The target is UDP-N-acetyl-D-mannosamine dehydrogenase from Pseudogracilibacillus auburnensis.

Target sequence, possibly a single domain: MPTHVLKRIRDIMREHNIKDISKVGLYGLTYKENVDDTRESPTLQILERMDEHLAFGVKVFDPFVKERIVDHQFKNFEDFINEIEILVIMVGHDHIKNNMELIKDKFILDTRNICTFEGTYKL

Starting nanobody, numbered sequentially along the chain: QVQLVESGGGLVQPGRSLRLSCAASGYSISTDRIAWYRQAPGKQRELVASISSRGITNYADSVKGRFTISRDNGKNTVYLQMNSLKPEDTAVYYCNVVNRGYWGQGTQVTVSS

A model of the two together, with the target as the first chain:
């Protein structure tokens, strides 16, 4: 899964000529929806793989994880959204379902099938 | 009823310019990302340019420096200024509201001697 998500991110970046990885944001740090438990987090695995490939600067947000546990982790959702062009939804928290208007302007990779938008990217 | 209408296409000589318009009705595009795509016969549809609600633009490498996307939210319209046109720019050009199922009917651009 981490390798496939990384491939999809690179494909989306190429399609839209986005060359700066810092324009990519990963939403969700937890194991499952609506919890704060980061054990076995798919997002942490992806971040580890990005570090191995020297892809630094990707931005991260999770509304339930208040402690900073990774580089470029945002505390404020709107600040996070305003800094990115590509949003990768890794965890389908109710929080993002309630903020769909704020994300509609992004290129979205929806790994959780939570978006009702047409034209979002899937795995 | 949401409608996107492209206009401004035509037949032009290489090196000339065209300005395409995409006018939206029945839906305000002011908070959306709008993209121009093109499709030549027998080819897949490809991105040409996009513009975010905040004015951030992206261009395909093949058109960067020659094409300019812009928006006028007061007119609910997005434009594509196409300069230094080449035969390989020949295609039907479509506008699209990103993350929505709203597409225009397309406008033909033909660049030929």
């Amino acid at each position: 899964m981490p390798t496939h998500v990384l491939k999809r991110i690179r494909d989306i970046m190429r399609e839209h000529n986005i060359k700066d990885i810092s324009k990519v944001g990963l939403y969700g740090l937890t194991y499952k929806e609506n919890v704060d438990d980061t054990r076995e987090s798919p997002t942490l695995q992806i971040l580890e793989r990005m570090d191995e490939h020297l892809a630094f600067g990707v931005k991260v947000f999770d509304p339930f994880v208040k402690e900073r546990i990774v580089d470029h982790q945002f505390k404020n959702f709107e600040d996070f959204i305003n800094e990115i062009e590509i949003l990768v939804i890794m965890v389908g928290h109710d929080h993002i379902k309630n903020n769909m208007e704020l994300i509609k302007d992004k290129f979205i990779l929806d790994t959780r099938n939570i978006c009702t938008f047409e034209g979002t990217y899937k795995l | 009823q949401v409608q996107l209408v492209e206009s401004g296409g035509g037949l032009v000589q290489p090196g000339r310019s065209l300005r395409l318009s995409c006018a939206a009705s029945g839906y305000s595009i002011s908070t959306d990302r709008i993209a121009w795509y093109r499709q030549a016969p027998g080819k897949q549809r490809e991105l040409v340019a996009s513009i975010s609600s905040r004015g951030i633009t992206n261009y395909a490498d093949s058109v960067k420096g020659r094409f300019t996307i812009s928006r006028d939210n007061g007119k609910n319209t997005v434009y594509l200024q196409m300069n230094s046109l080449k035969p390989e720019d020949t295609a039907v050009y479509y506008c699209n509201v990103v993350n929505r199922g709203y597409w225009g009917q397309g406008t033909q651009v033909t660049v030929s001697s």

All structures and binding effects here come from computed models of the complex, not from measurements.

The first variant changes the binder's threonine 31 to phenylalanine. This CDR1 threonine hydrogen-bonds to the target's Lys104. Our model estimates that the replacement diminishes binding, so the starting design remains the parent, on which the next variant is built. The variant cannot be placed reliably on the target. A plausible reason is that phenylalanine adds bulk and has no hydroxyl to offer the lysine.

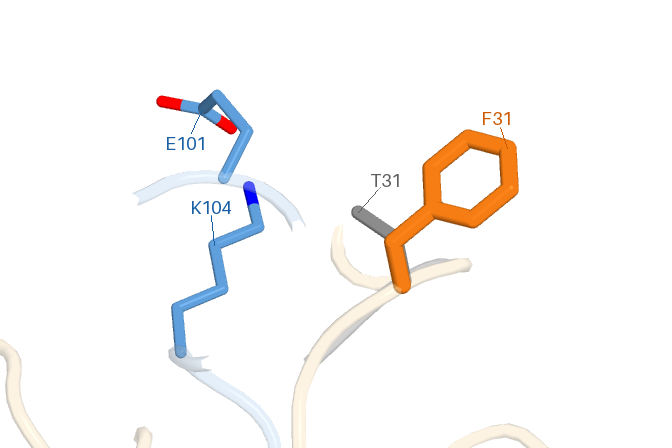
Threonine 31 to phenylalanine near target Glu101 and Lys104, with the old side chain gray, the new one orange and target residues blue. These views use one predicted model apiece and draw its polar contacts as dashes; some don't hold up in repeat predictions, and the text doesn't count them.

In CDR3, we change glycine 101 to arginine. The glycine only grazes the target's Glu118. Compared with the parent, the variant is predicted to be equivalent, and it is not kept. The arginine lies against Glu118 and forms a salt bridge with it. Exposed ion pairs often gain little over contact with water, which may apply here.

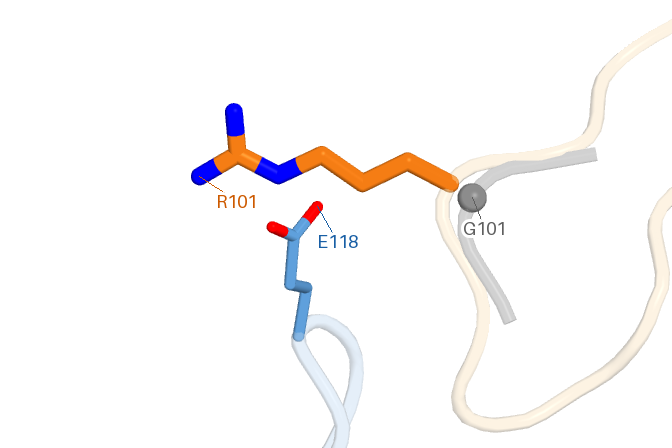
Glycine 101 to arginine, with target Glu118.

Next is isoleucine 56 to threonine, at a CDR2 position in faint contact with the target's Glu85. The computed verdict is an equivalent binder, and the parent stands. Threonine makes equally little contact, although the binder's Asp61 gains a salt bridge to the target's Lys19 elsewhere. Position 56 seems to contribute little with either residue.

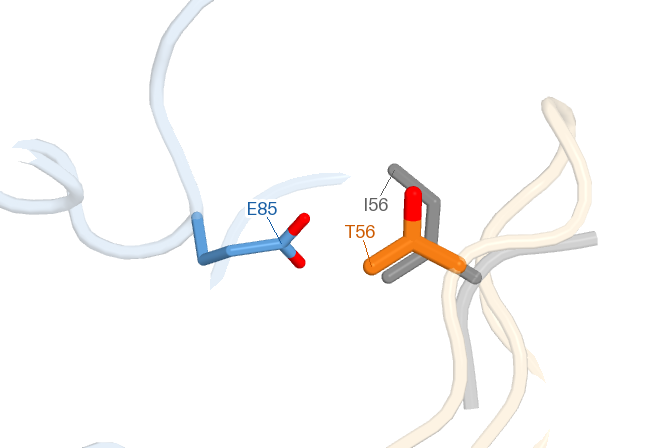
Isoleucine 56 to threonine, with target Glu85.

Now take asparagine 99 to arginine. This CDR3 asparagine hydrogen-bonds to the target backbone at Lys104 and Lys106, rests against Phe117, and pairs its own backbone with that of Glu118. Predicted binding is greatly diminished, and we keep the parent. No dependable complex emerges. The site is probably too confined for a long, charged side chain.

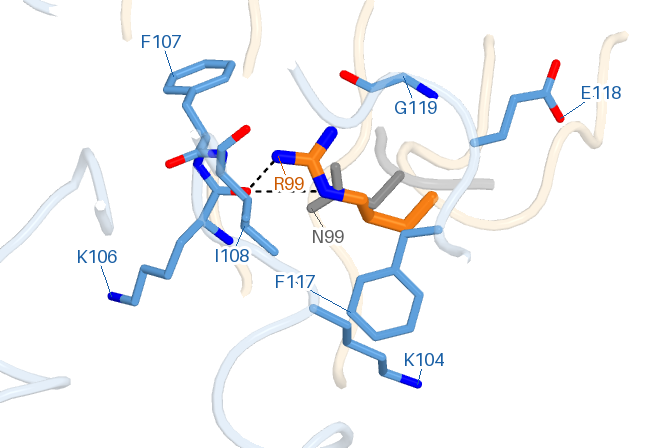
Asparagine 99 to arginine, with target residues including Lys104, Lys106, Phe117 and Glu118.

The following variant combines serine 52 to glycine, asparagine 58 to threonine, asparagine 99 to leucine and glycine 101 to lysine. In the parent, Ser52 brushes the target's Asp105, while Asn58 loosely borders target His16, Asn17, Ile18, Glu85 and Phe107. Asn99 makes the contacts just described, and Gly101 skims Glu118. Together the replacements are predicted to enhance affinity, and all four pass into the new parent.

Leu99 nestles against the target's Lys104, Ile108 and Phe117, with backbone hydrogen bonds to both Glu118 and Gly119. Lys101 lies along those last two residues, while Gly52 and Thr58 make only light contact. Elsewhere, the binder's Arg100 and Asp61 gain salt bridges to target Glu118 and Lys19, respectively, and its Ser53 settles against Asp105. Its Arg33 loses a salt bridge to Glu85 and one backbone hydrogen bond to Asp105. Leucine filling a largely nonpolar site is an attractive explanation, but we cannot credit any single replacement.

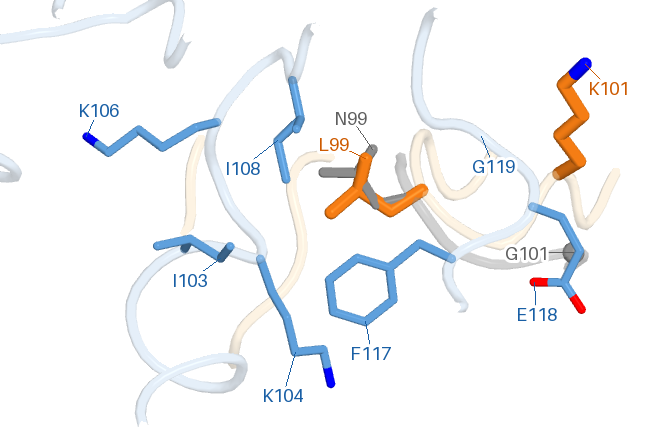
Asparagine 99 to leucine and glycine 101 to lysine, with target residues including Lys104, Ile108, Phe117, Glu118 and Gly119.

Returning to CDR1, we change aspartate 32 to proline. The aspartate forms a salt bridge with the target's Lys104. Our model estimates a large loss of binding, so the parent is unchanged. The variant finds no reliable binding position. Proline removes the negative charge and restricts the backbone, and either could be responsible.

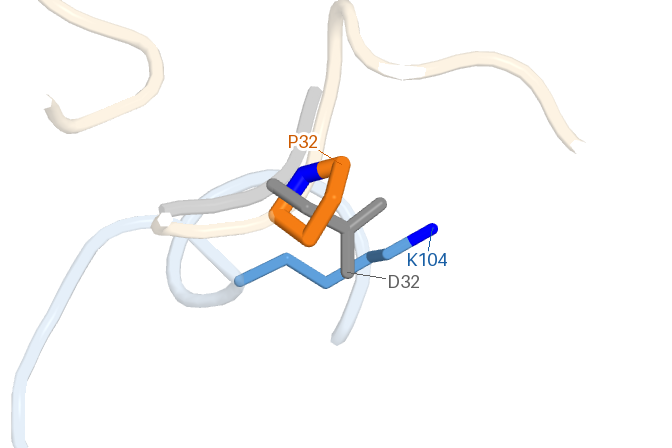
Aspartate 32 to proline, overlaid on the parent's pose, with target Lys104.

Consider threonine 58 to leucine, where the threonine only just reaches the target's His16, Ile18 and Glu85. Against the parent, this variant is predicted to bind better, and Leu58 is carried forward. The leucine sits against target Ile18 and Phe107, and the binder's Arg33 recovers its salt bridge to Glu85. Leucine likely covers a hydrophobic patch that the more polar asparagine and threonine left mostly unused.

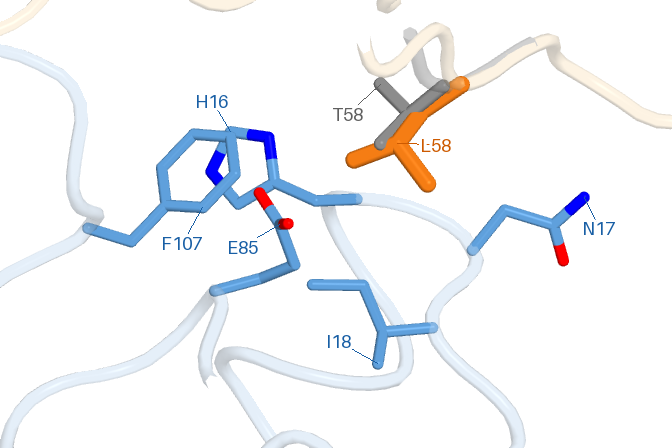
Threonine 58 to leucine, with target His16, Asn17, Ile18, Glu85 and Phe107.

The next replacement is arginine 54 to lysine. This CDR2 arginine leans on the target's Asn82 and hydrogen-bonds to it, close to the like charge of Lys106. The computed verdict is a severely impaired binder, and Arg54 stays. The model gives no trustworthy arrangement of the complex. Since lysine keeps the positive charge, we infer that arginine's reach or its flat guanidinium group, with several hydrogen-bond donors, is what matters.

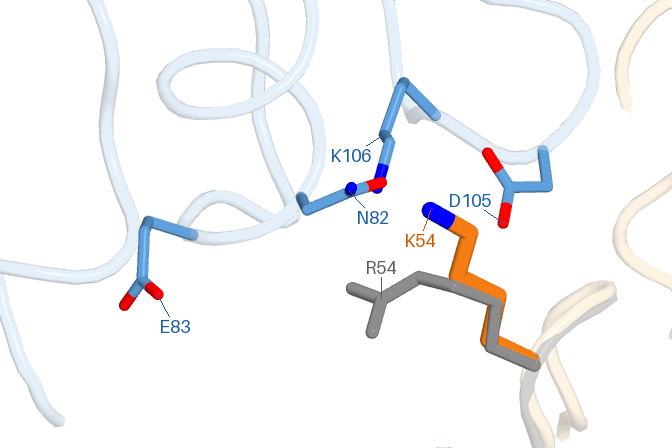
Arginine 54 to lysine, overlaid on the parent's pose, with target Asn82, Glu83, Asp105 and Lys106.

One position earlier, we change serine 53 to glycine. The serine touches the target's Asp105 and hydrogen-bonds to it through both side chain and backbone. Predicted binding is enhanced, and this variant becomes the parent.

Gly53 retains only the backbone bond, but the neighboring Arg54 gains hydrogen bonds to target Asp105 and the backbone of Leu102, while giving up its close packing with Asn82. The binder's framework Tyr37 also gains a hydrogen bond to target Glu15. Glycine may give the loop the room or flexibility to settle around Asp105. Removing a side chain can pay off if its neighbors end up better placed.

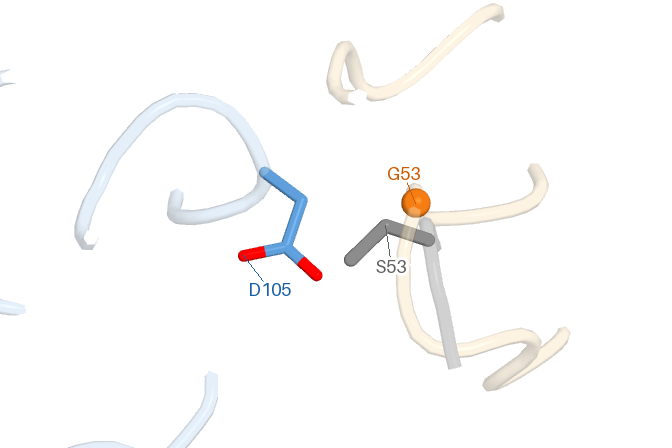
Serine 53 to glycine, with target Asp105.

We revisit position 56, changing isoleucine 56 to arginine. In this parent the isoleucine rests against the target's Glu85. The replacement is predicted to be affinity-neutral and is not adopted. Arginine forms a salt bridge with Glu85 and a hydrogen bond to the backbone of Asn82, but it also approaches the target's positive Lys106. Attraction and repulsion may roughly cancel.

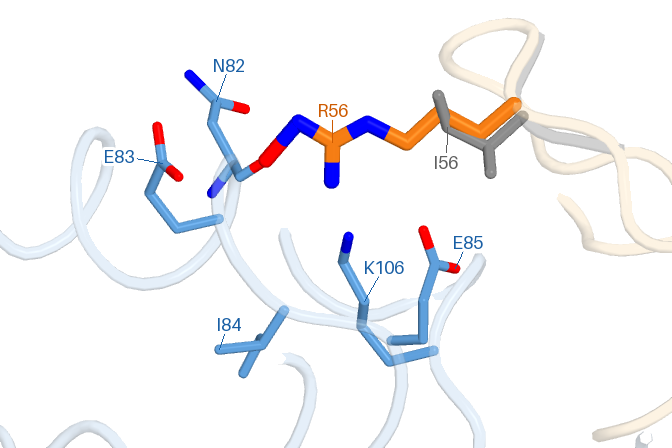
Isoleucine 56 to arginine, with target residues including Asn82, Glu85 and Lys106.

Next we change aspartate 32 to tyrosine, again at the salt bridge with the target's Lys104. Our model estimates that binding falls sharply, and the parent is retained. No convincing complex is obtained. Tyrosine does not constrain the backbone as proline does, so the missing charge becomes the likelier common cause, though the ring's size may also count.

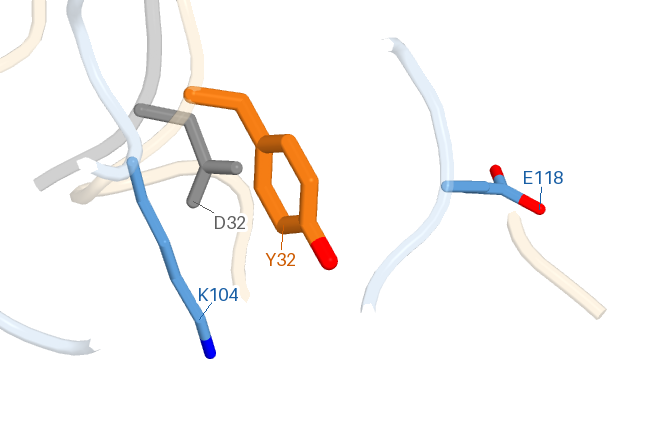
Aspartate 32 to tyrosine, with target Lys104 and Glu118.

Beside it, we change threonine 31 to aspartate. The threonine still hydrogen-bonds to the target's Lys104. Relative to the parent, the prediction is far worse, and Thr31 stays.

The aspartate hardly reaches target Lys104 or Asp105. The binder's Tyr37 loses its bond to Glu15, and its Arg100 moves away from Lys104 and Phe117. We might expect an acid to suit a lysine, but no salt bridge forms. As with phenylalanine, losing the threonine's hydrogen bond may be the problem, here perhaps compounded by the negative charges nearby.

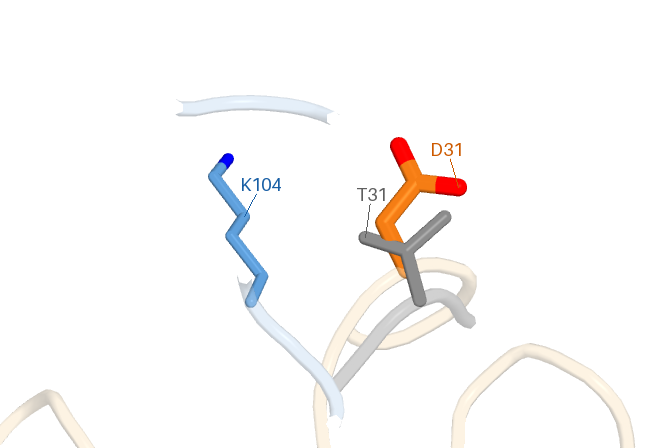
Threonine 31 to aspartate, with target Lys104.

Another variant changes aspartate 32 to arginine, at the residue paired with the target's Lys104. The computed verdict is a badly impaired binder, so we keep the aspartate. The model cannot settle on a binding mode. An attraction has presumably become a repulsion, and proline, tyrosine and arginine all point to a need for negative charge here.

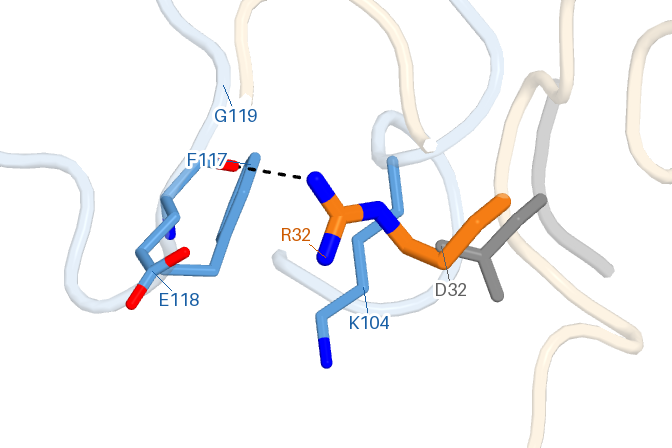
Aspartate 32 to arginine, with target Lys104, Phe117, Glu118 and Gly119.

Now we combine arginine 33 to serine, glycine 52 to tyrosine, glycine 53 to glutamate and isoleucine 56 to tyrosine. Arg33 forms a salt bridge with the target's Glu85, hydrogen-bonds to the backbone of Asp105, and lies against Asp105 and Phe107. Gly52 skims Asp105, Gly53 bonds to it through the backbone, and Ile56 touches Glu85.

Predicted binding is strongly diminished, and none of these is kept. The variant has no dependable placement. Losing the arginine's contacts, crowding the loop and putting an acid beside Asp105 are all plausible causes that this variant cannot separate.

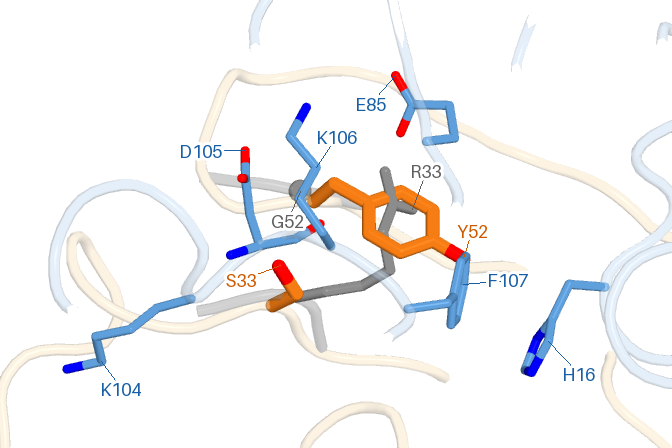
Arginine 33 to serine and glycine 52 to tyrosine, overlaid on the parent's pose, with target residues including Glu85, Asp105 and Phe107.

Another combination brings serine 50 to proline, glycine 52 to arginine, glycine 53 to aspartate and arginine 100 to glycine. Ser50 brushes the target's Phe107, and both glycines adjoin Asp105. Arg100 rests on target Phe117 and forms a salt bridge with Glu118, near the positive Lys104.

The set is predicted to reduce affinity greatly, and the parent stands. The modelled complex is too uncertain to read contacts from. Proline may distort the strand, the larger residues may crowd Asp105, and Gly100 has no side chain to engage the target, but the blame cannot be apportioned.

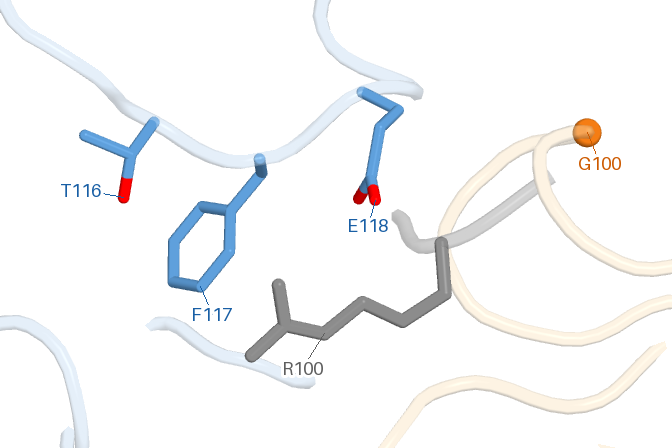
Arginine 100 to glycine, overlaid on the parent's pose, with target Thr116, Phe117 and Glu118.

We turn to arginine 54 to glutamine. In the current parent, Arg54 hydrogen-bonds to the target's Asn82 and the backbone of Leu102, still near Lys106. It also holds Asp105 through a salt bridge, a backbone hydrogen bond and close contact. Our model estimates much weaker binding, and the arginine is retained. No reliable pose results. Glutamine is shorter and neutral, and like lysine it probably cannot reproduce the guanidinium group's bonding.

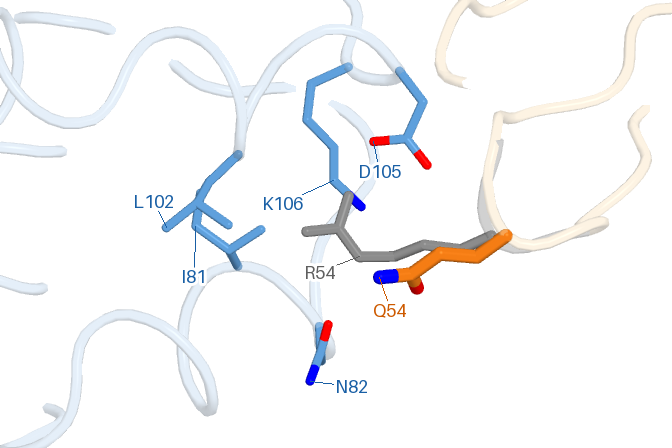
Arginine 54 to glutamine, overlaid on the parent's pose, with target residues including Asn82, Leu102 and Asp105.

The next variant joins serine 50 to glycine, glycine 53 to serine, arginine 54 to glutamine and leucine 99 to arginine. Ser50 lightly touches the target's Phe107, Gly53 bonds to Asp105, and Arg54 links Asn82, Leu102 and Asp105. Leu99 sits among target Lys104, Ile108 and Phe117, with backbone bonds to Glu118 and Gly119.

Against the parent, the prediction is much worse, and the set is discarded. The model finds no credible complex. Gln54 alone was enough for such a result, as was Arg99 in the starting design, so we learn little about the other two replacements.

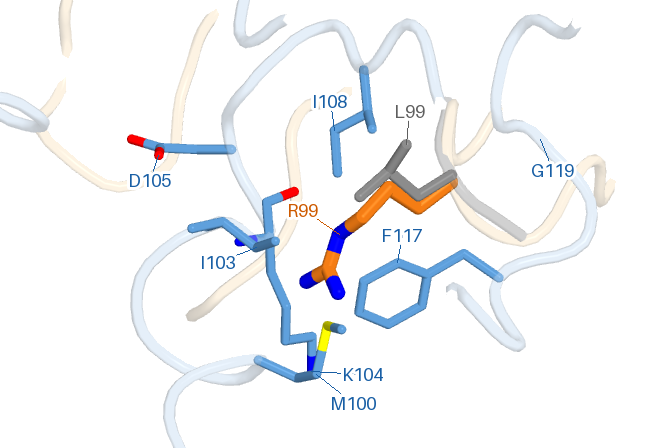
Leucine 99 to arginine, overlaid on the parent's pose, with target residues including Lys104, Ile108, Phe117 and Gly119.

In CDR3, we change arginine 100 to aspartate. The arginine contacts the target's Phe117 and pairs with Glu118, while lying near Lys104. The computed verdict is a greatly impaired binder, and the parent is kept. Aspartate makes only a glancing contact with target Gly119. The salt bridge and the contact with Phe117 apparently outweigh any repulsion from Lys104, and a short acid may itself be repelled by Glu118.

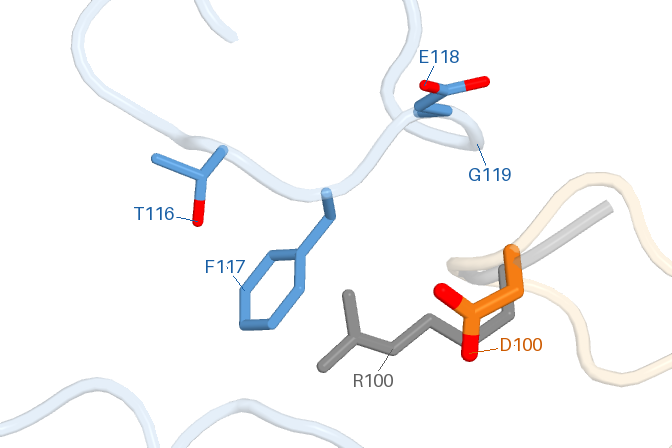
Arginine 100 to aspartate, with target Thr116, Phe117, Glu118 and Gly119.

We also combine glycine 52 to alanine, arginine 54 to leucine, isoleucine 56 to valine and leucine 99 to arginine. In the parent, Gly52 borders the target's Asp105, Arg54 bonds to Asn82, Leu102 and Asp105, Ile56 meets Glu85, and Leu99 lies against Lys104, Ile108 and Phe117.

Predicted binding is heavily diminished, leaving the parent in place. The variant cannot be positioned with any certainty. Earlier variants make the loss of Arg54 and the introduction of Arg99 the likeliest causes, although neither is isolated here.

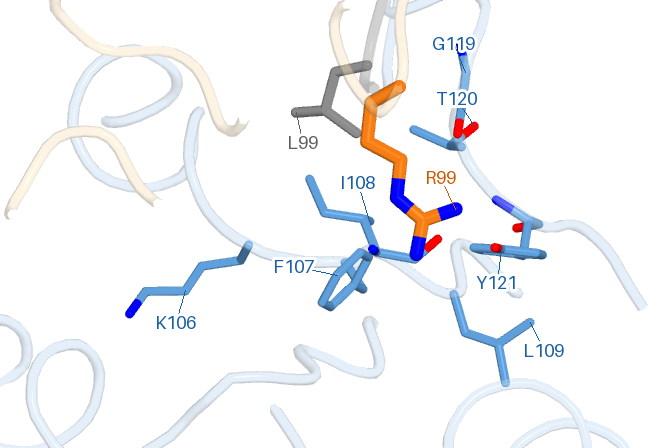
Leucine 99 to arginine, overlaid on the parent's pose, with target residues including Phe107, Ile108 and Gly119.

The best design overall is this parent, which carries serine 52 to glycine, serine 53 to glycine, asparagine 58 to leucine, asparagine 99 to leucine and glycine 101 to lysine. It is predicted to bind far better than the starting nanobody, with a confidently modelled interface.

Final sequence: QVQLVESGGGLVQPGRSLRLSCAASGYSISTDRIAWYRQAPGKQRELVASIGGRGITLYADSVKGRFTISRDNGKNTVYLQMNSLKPEDTAVYYCNVVLRKYWGQGTQVTVSS

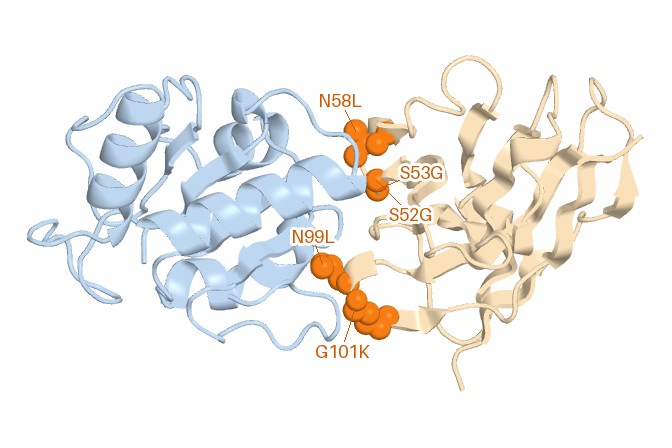
The final complex, with the target pale blue, the binder pale orange and the side chains that differ from the start as orange spheres.

For this target, the predictions favor a binder that grips the Lys104 to Phe107 stretch with specific polar groups. Binder Thr31 and Asp32 supply a hydroxyl and a negative charge to target Lys104. Binder Arg54 ties together target Asn82, Leu102 and Asp105, helped by glycine at 53, and binder Arg100 engages target Phe117 and Glu118. Binder Arg33 spans target Glu85, Asp105 and Phe107, though it was never replaced alone.

Around these, the predictions favor medium-sized hydrophobic side chains: leucine at 58 against target Ile18 and Phe107, and probably leucine at 99 against Ile108 and Phe117, although that gain came within a group. Binder Tyr37, Leu47, Tyr59 and Asp61 extend the interface to the target's Glu15 to Lys19 segment, and binder Val98 touches Phe107, but none of these was varied. Positions 56 and 101 tolerated the single replacements tried, and new salt bridges there brought no predicted gain.

The predictions argue against phenylalanine or aspartate at 31, removing the acid at 32, replacing Arg54 even with lysine, arginine at 99 and aspartate at 100. Large or charged residues at 52 and 53 are also suspect, though they were tried only in combinations.